Biochemist: The target is the sulfurtransferase TusA from Buchnera aphidicola: MALTILNLTQFKCPDTIFMLKKNIRNLNNKNIILILTCDISTKWEIPLFCKFMKYQLITKEITYQPYKFLIKKNKK

The starting antibody Fv, with heavy (HC) and light (LC) chains each numbered sequentially, is: VH: QVQLVQSGAEVKKPGSSVKVSCKASGYTSTFNFIHWVRQAPGQGLEWMGWINEKIDETQYNEKFKGRVTITADKSTSTAYMELSSLRSEDTAVYYCARLGFDNSYWGQGTTVTVSS VL: DIQMTQSPSSLSASVGDRVTITCKASQNINNLVAWYQQKPGKAPKSLISSFSRRASGVPSRFSGSGSGTDFTLTISSLQPEDFATYFCQQYYTGPLTFGQGTKVEIK

Predicted starting complex, target first:
Amino acid sequence: MALTILNLTQFKCPDTIFMLKKNIRNLNNKNIILILTCDISTKWEIPLFCKFMKYQLITKEITYQPYKFLIKKNKK
Amino acid sequence: QVQLVQSGAEVKKPGSSVKVSCKASGYTSTFNFIHWVRQAPGQGLEWMGWINEKIDETQYNEKFKGRVTITADKSTSTAYMELSSLRSEDTAVYYCARLGFDNSYWGQGTTVTVSS
Amino acid sequence: DIQMTQSPSSLSASVGDRVTITCKASQNINNLVAWYQQKPGKAPKSLISSFSRRASGVPSRFSGSGSGTDFTLTISSLQPEDFATYFCQQYYTGPLTFGQGTKVEIK
């Protein structure tokens, strides 16, 4: 139902993924989530996390910081 | 620079519909969410919903679900908000806005007056 | 829905005064607060995002602070052009919600 923004630009590996998991757990399945990061490892870690969790990675922009990932928890 | 230009003021009768346009210029991205926000005379701001045309997604405020339709024409970079079954309490200025975590851009507003 | 409770609803001040406006969220909003200035007949104008980040072109007399659920907009030395209505807004999650506004009037 809603767009939720997770600003994780202040974190570095491994904290970025831990904080992502923590914040996503509290969101319901009808959220579209915009994730913002700066840590270079998130370029591959976030897509891999989505694949493992079966979240939909709608799109990403990872050429320049902050890196942006648009995801959906509820696979349709 | 992002600029949002809206269609002109409208006077409508109760029970009719209004469709407000919002043309965007400047850079757009896949993270371009166009929001619609209204403001009744002397009152605060009320969020109506958003559209992102690049991912074909829309979301609505539950208060307006069933009466509001938000669409976009990608070829003209124009978003539309249509509000049906108008009532006098729908009299307001309607804004489109690109709301982001760093920058927000607002259209100039479209006054919609609903009167008998 | 996340309520944004803004105070005061209005205030009177003189040019040169320090003005403080507060906004309280009904839950943690991950510091994703924006502040807007609105003059009569005009669209809101961005002042602050991410609770403390000034928008481009906004004078340094405007500052934002806070954490958790309590956020503050401060105008360090009020100028004639600053008489307006100010809104806070959470953009952490939809539905997006705004404070009811604070009208800053000339004393």

Structural biologist: All structures and binding effects here are model predictions, not experimental findings.

Biochemist: What happens with HC Phe31 to Tyr, LC Arg53 to Thr and LC Thr93 to Asn?

Structural biologist: HC Phe31 nestles among target Leu34, Lys68, Leu70 and their neighbours, LC Thr93 hydrogen-bonds to target Thr4, and LC Arg53 has no stable contact. Predicted binding is much weaker. The tyrosine keeps most contacts, but the Thr4 bond disappears, as do backbone bonds from LC Tyr92 and Gly94 to target Ile5 and Leu3. That loosened pairing may explain the drop.

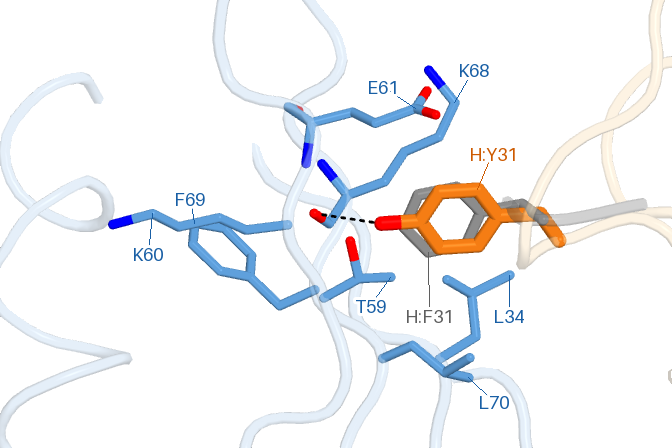
HC Phe31 to Tyr near target Leu34, Glu61 and Leu70, with the old side chain gray, the new orange and the target blue. The close-ups each come from a single predicted structure, whose polar contacts are dashed; the text goes by what most predictions agree on, which may be fewer bonds.

Biochemist: And HC Thr30 to Asn, HC Glu57 to Ile and LC Thr93 to Ile?

Structural biologist: The threonines hydrogen-bond to target Glu61 and Thr4 respectively, and HC Glu57 salt-bridges target Lys72. This mutant comes out far behind in the prediction. Those bonds vanish, LC Ile93 meets target Leu27, and the backbone pairing breaks again, suggesting that LC Thr93 steadies it.

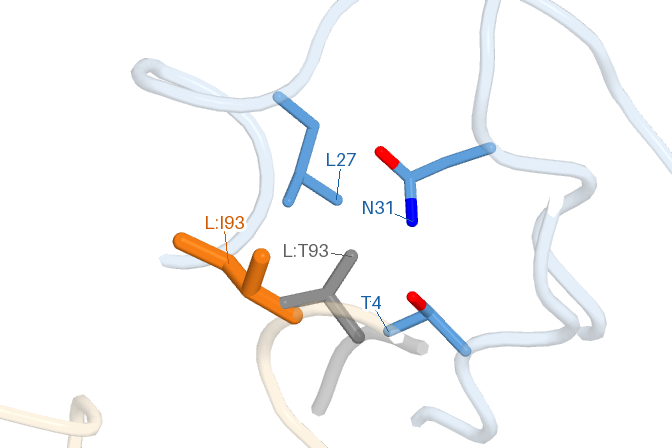
Overlay of LC Thr93 to Ile, with target Thr4, Leu27 and Asn31.

Biochemist: What about HC Phe31 to Trp, HC Phe101 to Val and LC Asn30 to Asp?

Structural biologist: The phenylalanines cover target Leu34 and Leu36 respectively, while LC Asn30 grazes target Ile5 through Asn7. The mutant underperforms badly in silico. It has no reliable placement, so crowding by tryptophan is only a guess.

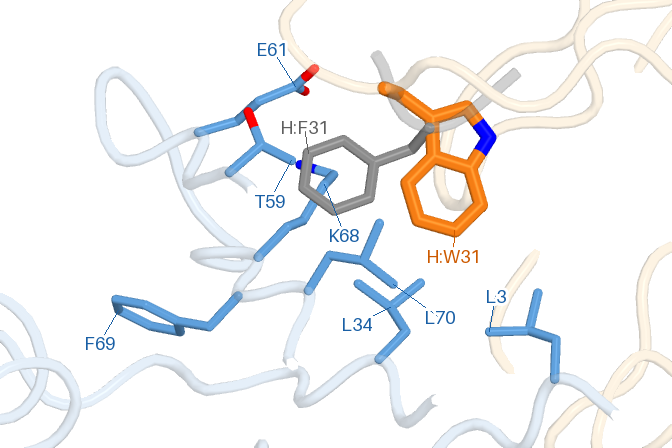
HC Phe31 to Trp, with target Leu34, Lys68 and Leu70.

Biochemist: Take HC Phe31 to Asp, HC Phe101 to Met and LC Tyr92 to Lys.

Structural biologist: Besides those same phenylalanines, this replaces a tyrosine resting on target Thr4. The combination is predicted to be strongly deleterious. Its geometry is uncertain, but a charge beside the target's leucines could be costly to bury.

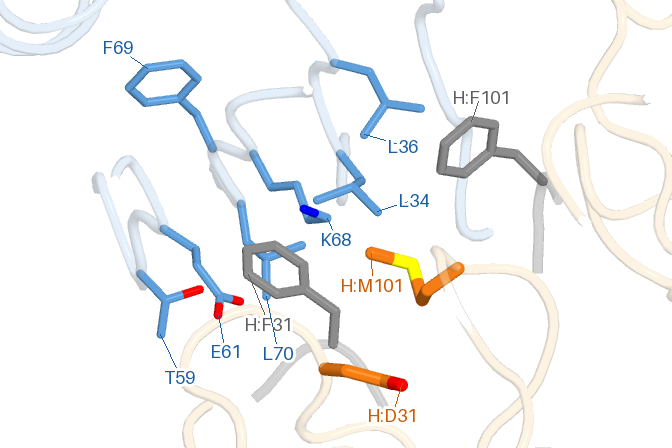
HC Phe31 to Asp and Phe101 to Met, with target Leu34, Leu36 and Leu70.

Biochemist: How about HC Ser29 to Leu, HC Phe101 to Met and LC Ser50 to Pro?

Structural biologist: The serines skim target Glu61 and Asn7 respectively, and HC Phe101 lies against target Leu36. Predicted binding is weaker. Methionine keeps Leu36 and adds target Ile5, but HC Ile55 loses target Leu70. Neither serine replacement makes lasting contact, and proline might strain its loop.

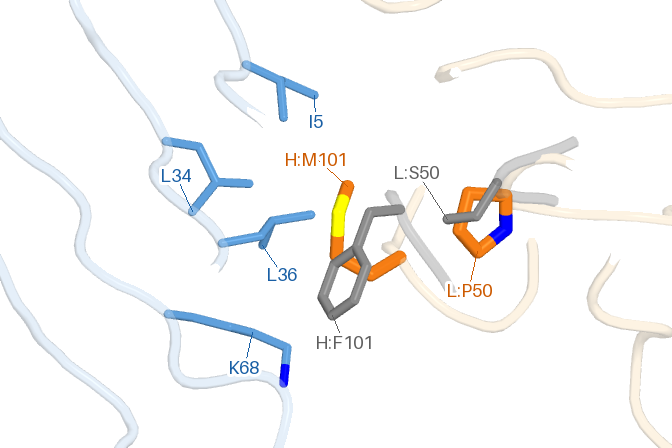
Overlay of HC Phe101 to Met and LC Ser50 to Pro, with target Ile5 and Leu36.

Biochemist: And HC Phe33 to Thr, HC Glu57 to Thr and LC Pro95 to Gly?

Structural biologist: HC Phe33 spans target Leu3 and Leu70, HC Glu57 pairs with target Lys72, and the proline has no steady partner. The mutant falls far behind in the prediction. No dependable arrangement emerges, though lost hydrophobic cover and charge pairing are plausible causes.

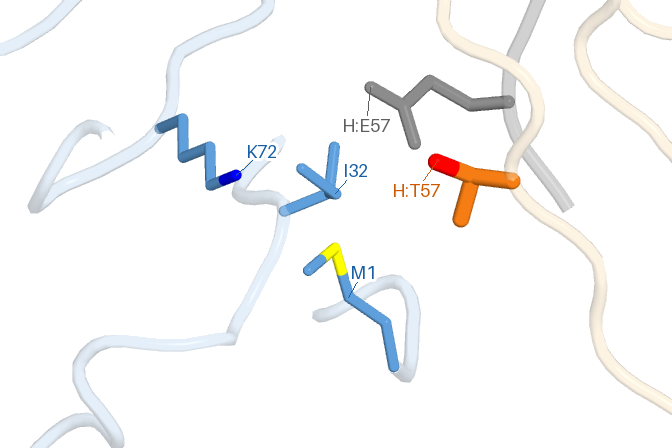
HC Glu57 to Thr, with target Met1, Ile32 and Lys72.

Biochemist: What of HC Ile55 to Gln, LC Leu32 to Ile and LC Pro95 to Lys?

Structural biologist: HC Ile55 touches target Ile58 and Leu70, LC Leu32 touches target Ile5, and the proline stands apart. Predicted binding is far weaker. The contacts are unresolved, but polar glutamine may suit that greasy patch poorly.

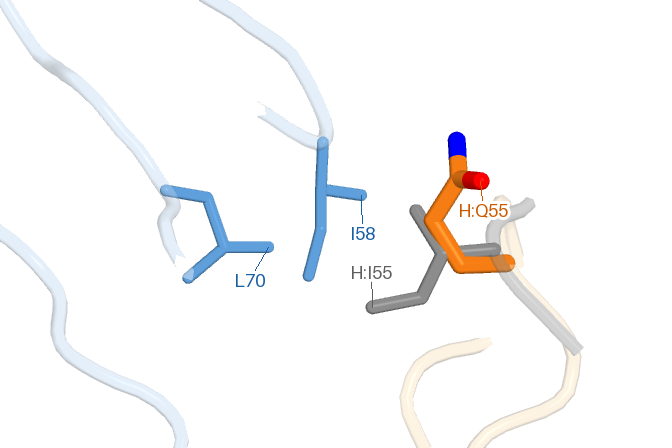
Overlay of HC Ile55 to Gln, with target Ile58 and Leu70.

Biochemist: Consider HC Phe33 to Ile, HC Trp50 to Ile and HC Ile55 to Met.

Structural biologist: Both aromatics press against target Leu3, and HC Ile55 against target Ile58 and Leu70. In silico, this underperforms severely. No convincing complex forms, so hydrophobicity alone seems insufficient without the matching shape.

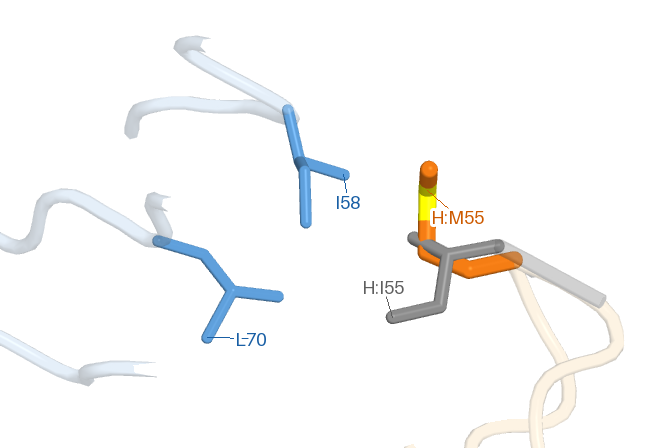
Overlay of HC Ile55 to Met, with target Ile58 and Leu70.

Biochemist: And HC Glu57 to Ile, HC Phe101 to Leu and LC Asn30 to Leu?

Structural biologist: The glutamate meets target Ile32 and Lys72, the phenylalanine meets target Leu36, and the asparagine brushes target Asn7. The set is predicted to be neutral, so the start remains the running best. HC Ile57 keeps Ile32, and HC Leu101 moves to target Leu34. The salt bridge appears dispensable in this combination.

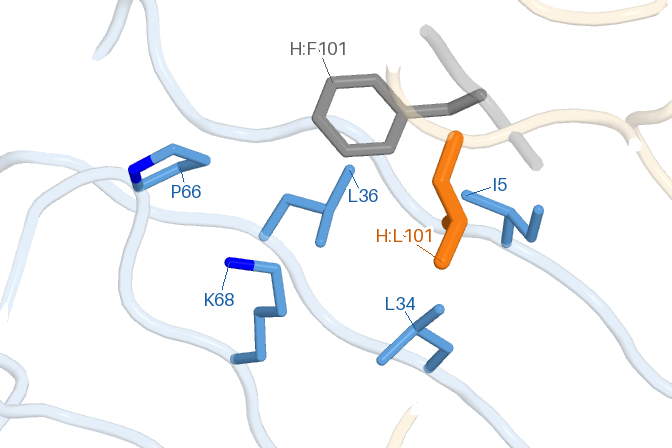
HC Phe101 to Leu, with target Ile5, Leu34 and Leu36.

Biochemist: What about HC Phe31 to Ile, HC Phe101 to Ile and LC Tyr91 to His?

Structural biologist: These rings contact the target's Leu34 patch, Leu36 and Ile5 respectively. The mutant comes out ahead in the prediction and becomes the running best. HC Ile31 retains Leu34, HC Ile101 reaches both Ile5 and Leu36, and LC His91 keeps Ile5. LC Phe51 also gains target Leu36 and Pro66. Smaller side chains may allow a closer fit, though no single change can be credited.

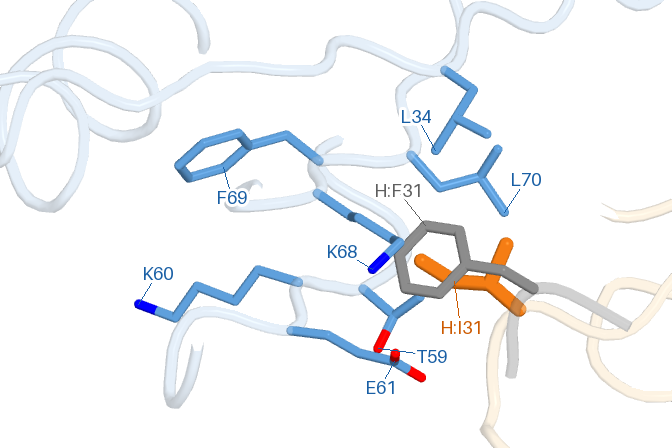
HC Phe31 to Ile, with target Leu34, Thr59, Glu61 and Lys68.

Biochemist: From there, how do HC Trp50 to Val, LC Phe51 to Thr and LC Thr93 to Tyr fare?

Structural biologist: The tryptophan covers target Leu3, the phenylalanine target Thr9, Leu36 and Pro66, and the threonine target Thr4. Together the changes are predicted to be highly deleterious. The binder shifts, valine scarcely reaches Leu3, LC Thr51 disengages, and LC Tyr93 meets target Leu27. Disturbing several anchors at once probably explains it.

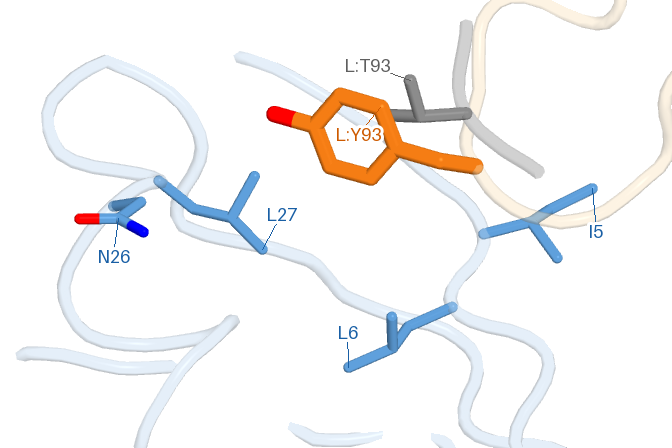
Overlay of LC Thr93 to Tyr, with target Ile5, Asn26 and Leu27.

Biochemist: And HC Thr58 to Asp, LC Asn30 to Gly and LC His91 to Ser?

Structural biologist: The first two graze target Met1 and Asn7 respectively, while the histidine rests on target Ile5. Predicted binding is weaker. Serine adds hydrogen bonds to the Ile5 backbone, but the binder shifts, separating HC Glu57 from target Lys72 and HC Gln59 from target Met1 and Ala2. Those losses may outweigh the gain.

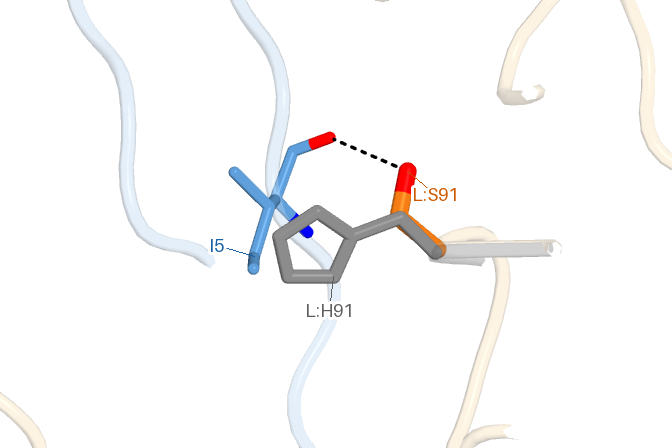
Overlay of LC His91 to Ser, with target Ile5.

Biochemist: Take HC Ile31 to Gly, HC Ile55 to Val and LC Tyr92 to Leu.

Structural biologist: They sit against the target's Leu34 patch, Ile58 and Thr4 respectively. The prediction puts this mutant far behind the running best. It cannot be placed reliably, but trimming all three probably leaves gaps.

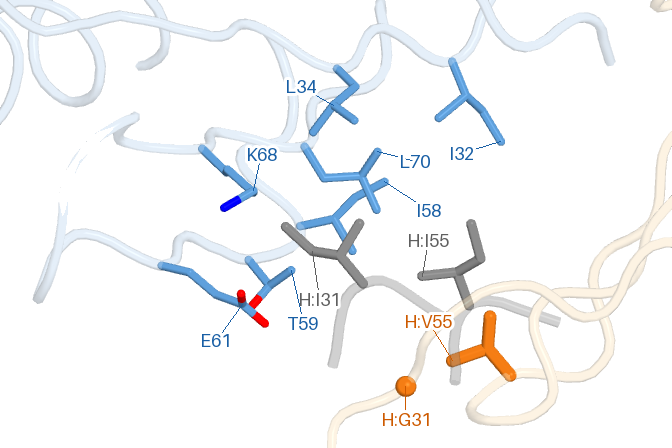
Overlay of HC Ile31 to Gly and Ile55 to Val, with target Leu34 and Ile58.

Biochemist: How about HC Thr30 to Leu, LC Phe51 to Thr and LC Thr93 to Tyr?

Structural biologist: HC Thr30 hydrogen-bonds to target Thr59 and Glu61, LC Phe51 covers the target's Pro66 patch, and LC Thr93 holds target Thr4. This underperforms by a wide margin in silico. The hydroxyl bonds and ring contacts disappear, LC Tyr93 turns to target Ala2 and Asn31, and LC Tyr92 loses its backbone bond to target Ile5. The bulkier residue may displace that loop.

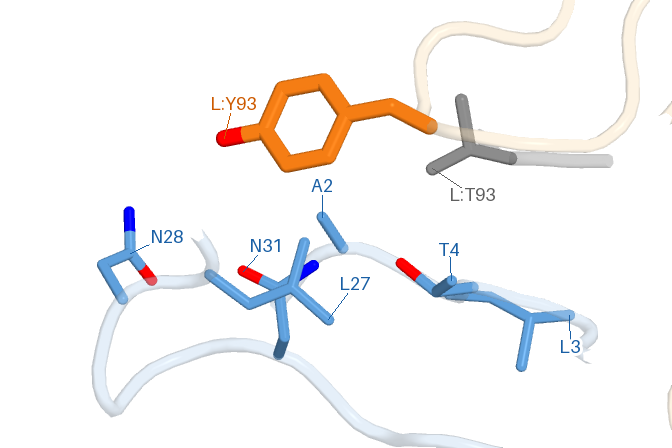
LC Thr93 to Tyr, with target Ala2, Thr4 and Asn31.

Biochemist: What of HC Phe33 to Leu, HC Thr58 to Trp and LC Leu32 to Ile?

Structural biologist: The phenylalanine bridges target Leu3 and Leu70, the threonine skims target Met1, and the leucine touches target Ile5. The mutant comes out behind in the prediction. HC Leu33 loses Leu70 while the other two keep their partners, hinting that the ring's reach matters.

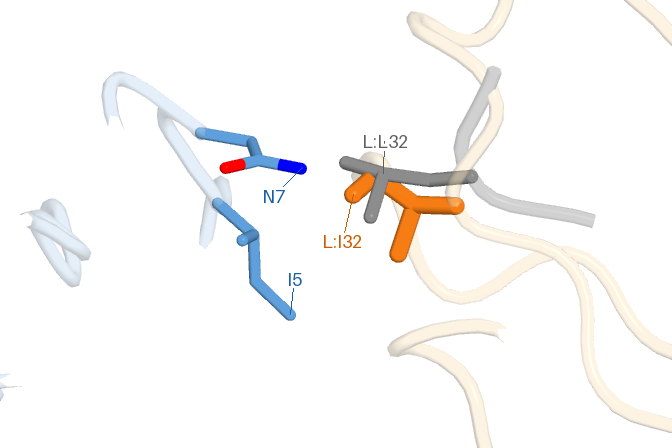
LC Leu32 to Ile, with target Ile5 and Asn7.

Biochemist: And HC Ile34 to Met, LC Ser52 to Gly and LC Arg54 to Leu?

Structural biologist: None makes sustained contact with TusA. The set is predicted to be beneficial and joins the running best. The replacements also stay off the target, but LC Asn30 and Arg53 gain hydrogen bonds to target Asn7 and Gln65 respectively, while LC Phe51 loses target Leu36. The effect is presumably indirect, perhaps through loop positioning.

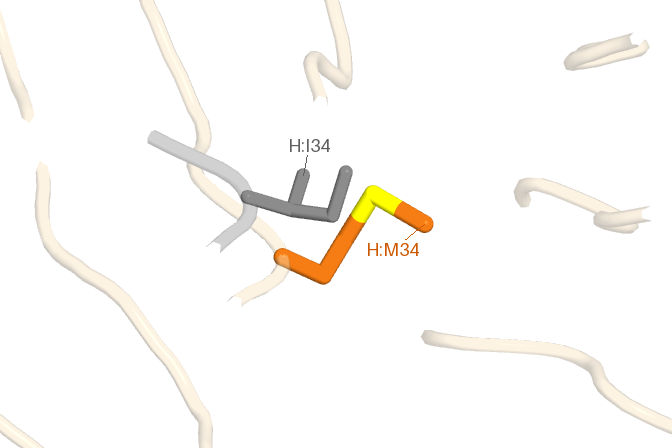
HC Ile34 to Met, with no target residue near enough to draw.

Biochemist: What about HC Ser29 to Gly, LC Asn30 to Gln and LC Asn31 to Gln?

Structural biologist: HC Ser29 now hydrogen-bonds to target Glu61, the LC Asn30 backbone bonds to target Asn7, and LC Asn31 has no regular partner. Predicted binding is weaker. Glycine loses the Glu61 bond, though LC Gln30 still bonds to Asn7. LC Phe51 trades target Thr9 and Pro66 for Asn7 and Leu36, and LC Tyr92 leaves target Thr4, apparently a poor exchange.

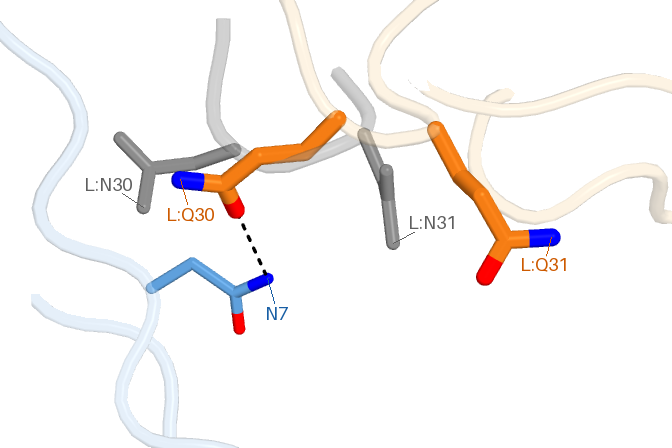
LC Asn30 to Gln and Asn31 to Gln, with target Asn7.

Biochemist: Which design is best overall?

Structural biologist: It carries HC Ile31, Met34 and Ile101 with LC Gly52, Leu54 and His91, and its predicted binding is far stronger than the start's: VH: QVQLVQSGAEVKKPGSSVKVSCKASGYTSTINFMHWVRQAPGQGLEWMGWINEKIDETQYNEKFKGRVTITADKSTSTAYMELSSLRSEDTAVYYCARLGIDNSYWGQGTTVTVSS VL: DIQMTQSPSSLSASVGDRVTITCKASQNINNLVAWYQQKPGKAPKSLISSFGRLASGVPSRFSGSGSGTDFTLTISSLQPEDFATYFCQQHYTGPLTFGQGTKVEIK

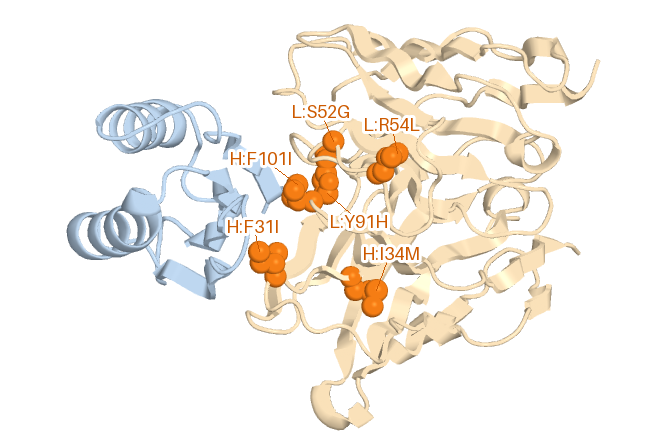
The final complex, with the target pale blue, the binder pale orange and the changed side chains as orange spheres.

Biochemist: So what does TusA want from a binder?

Structural biologist: The predictions favor backbone pairing of LC Tyr92 and Gly94 with the target's Leu3 to Ile5 strand, supported by the small, hydroxyl-bearing LC Thr93. They favor aromatics at HC 33 and 50 over target Leu3 and at LC 51 by target Pro66. Isoleucines suit HC 31, 55 and 101, against target Leu34, Ile58 and Leu36 respectively, while LC Leu32 and His91 cover target Ile5. Hydroxyls at HC 29 and 30 engage target Glu61, and acidic HC Glu57 and Asp102 meet target Lys72 and Lys68, though the former bridge looks optional.

They disfavor mutants that replace LC Thr93, shrink those aromatics, or put charge, glycine or larger rings at HC 31. Since the changes come in groups, each of these preferences remains an inference.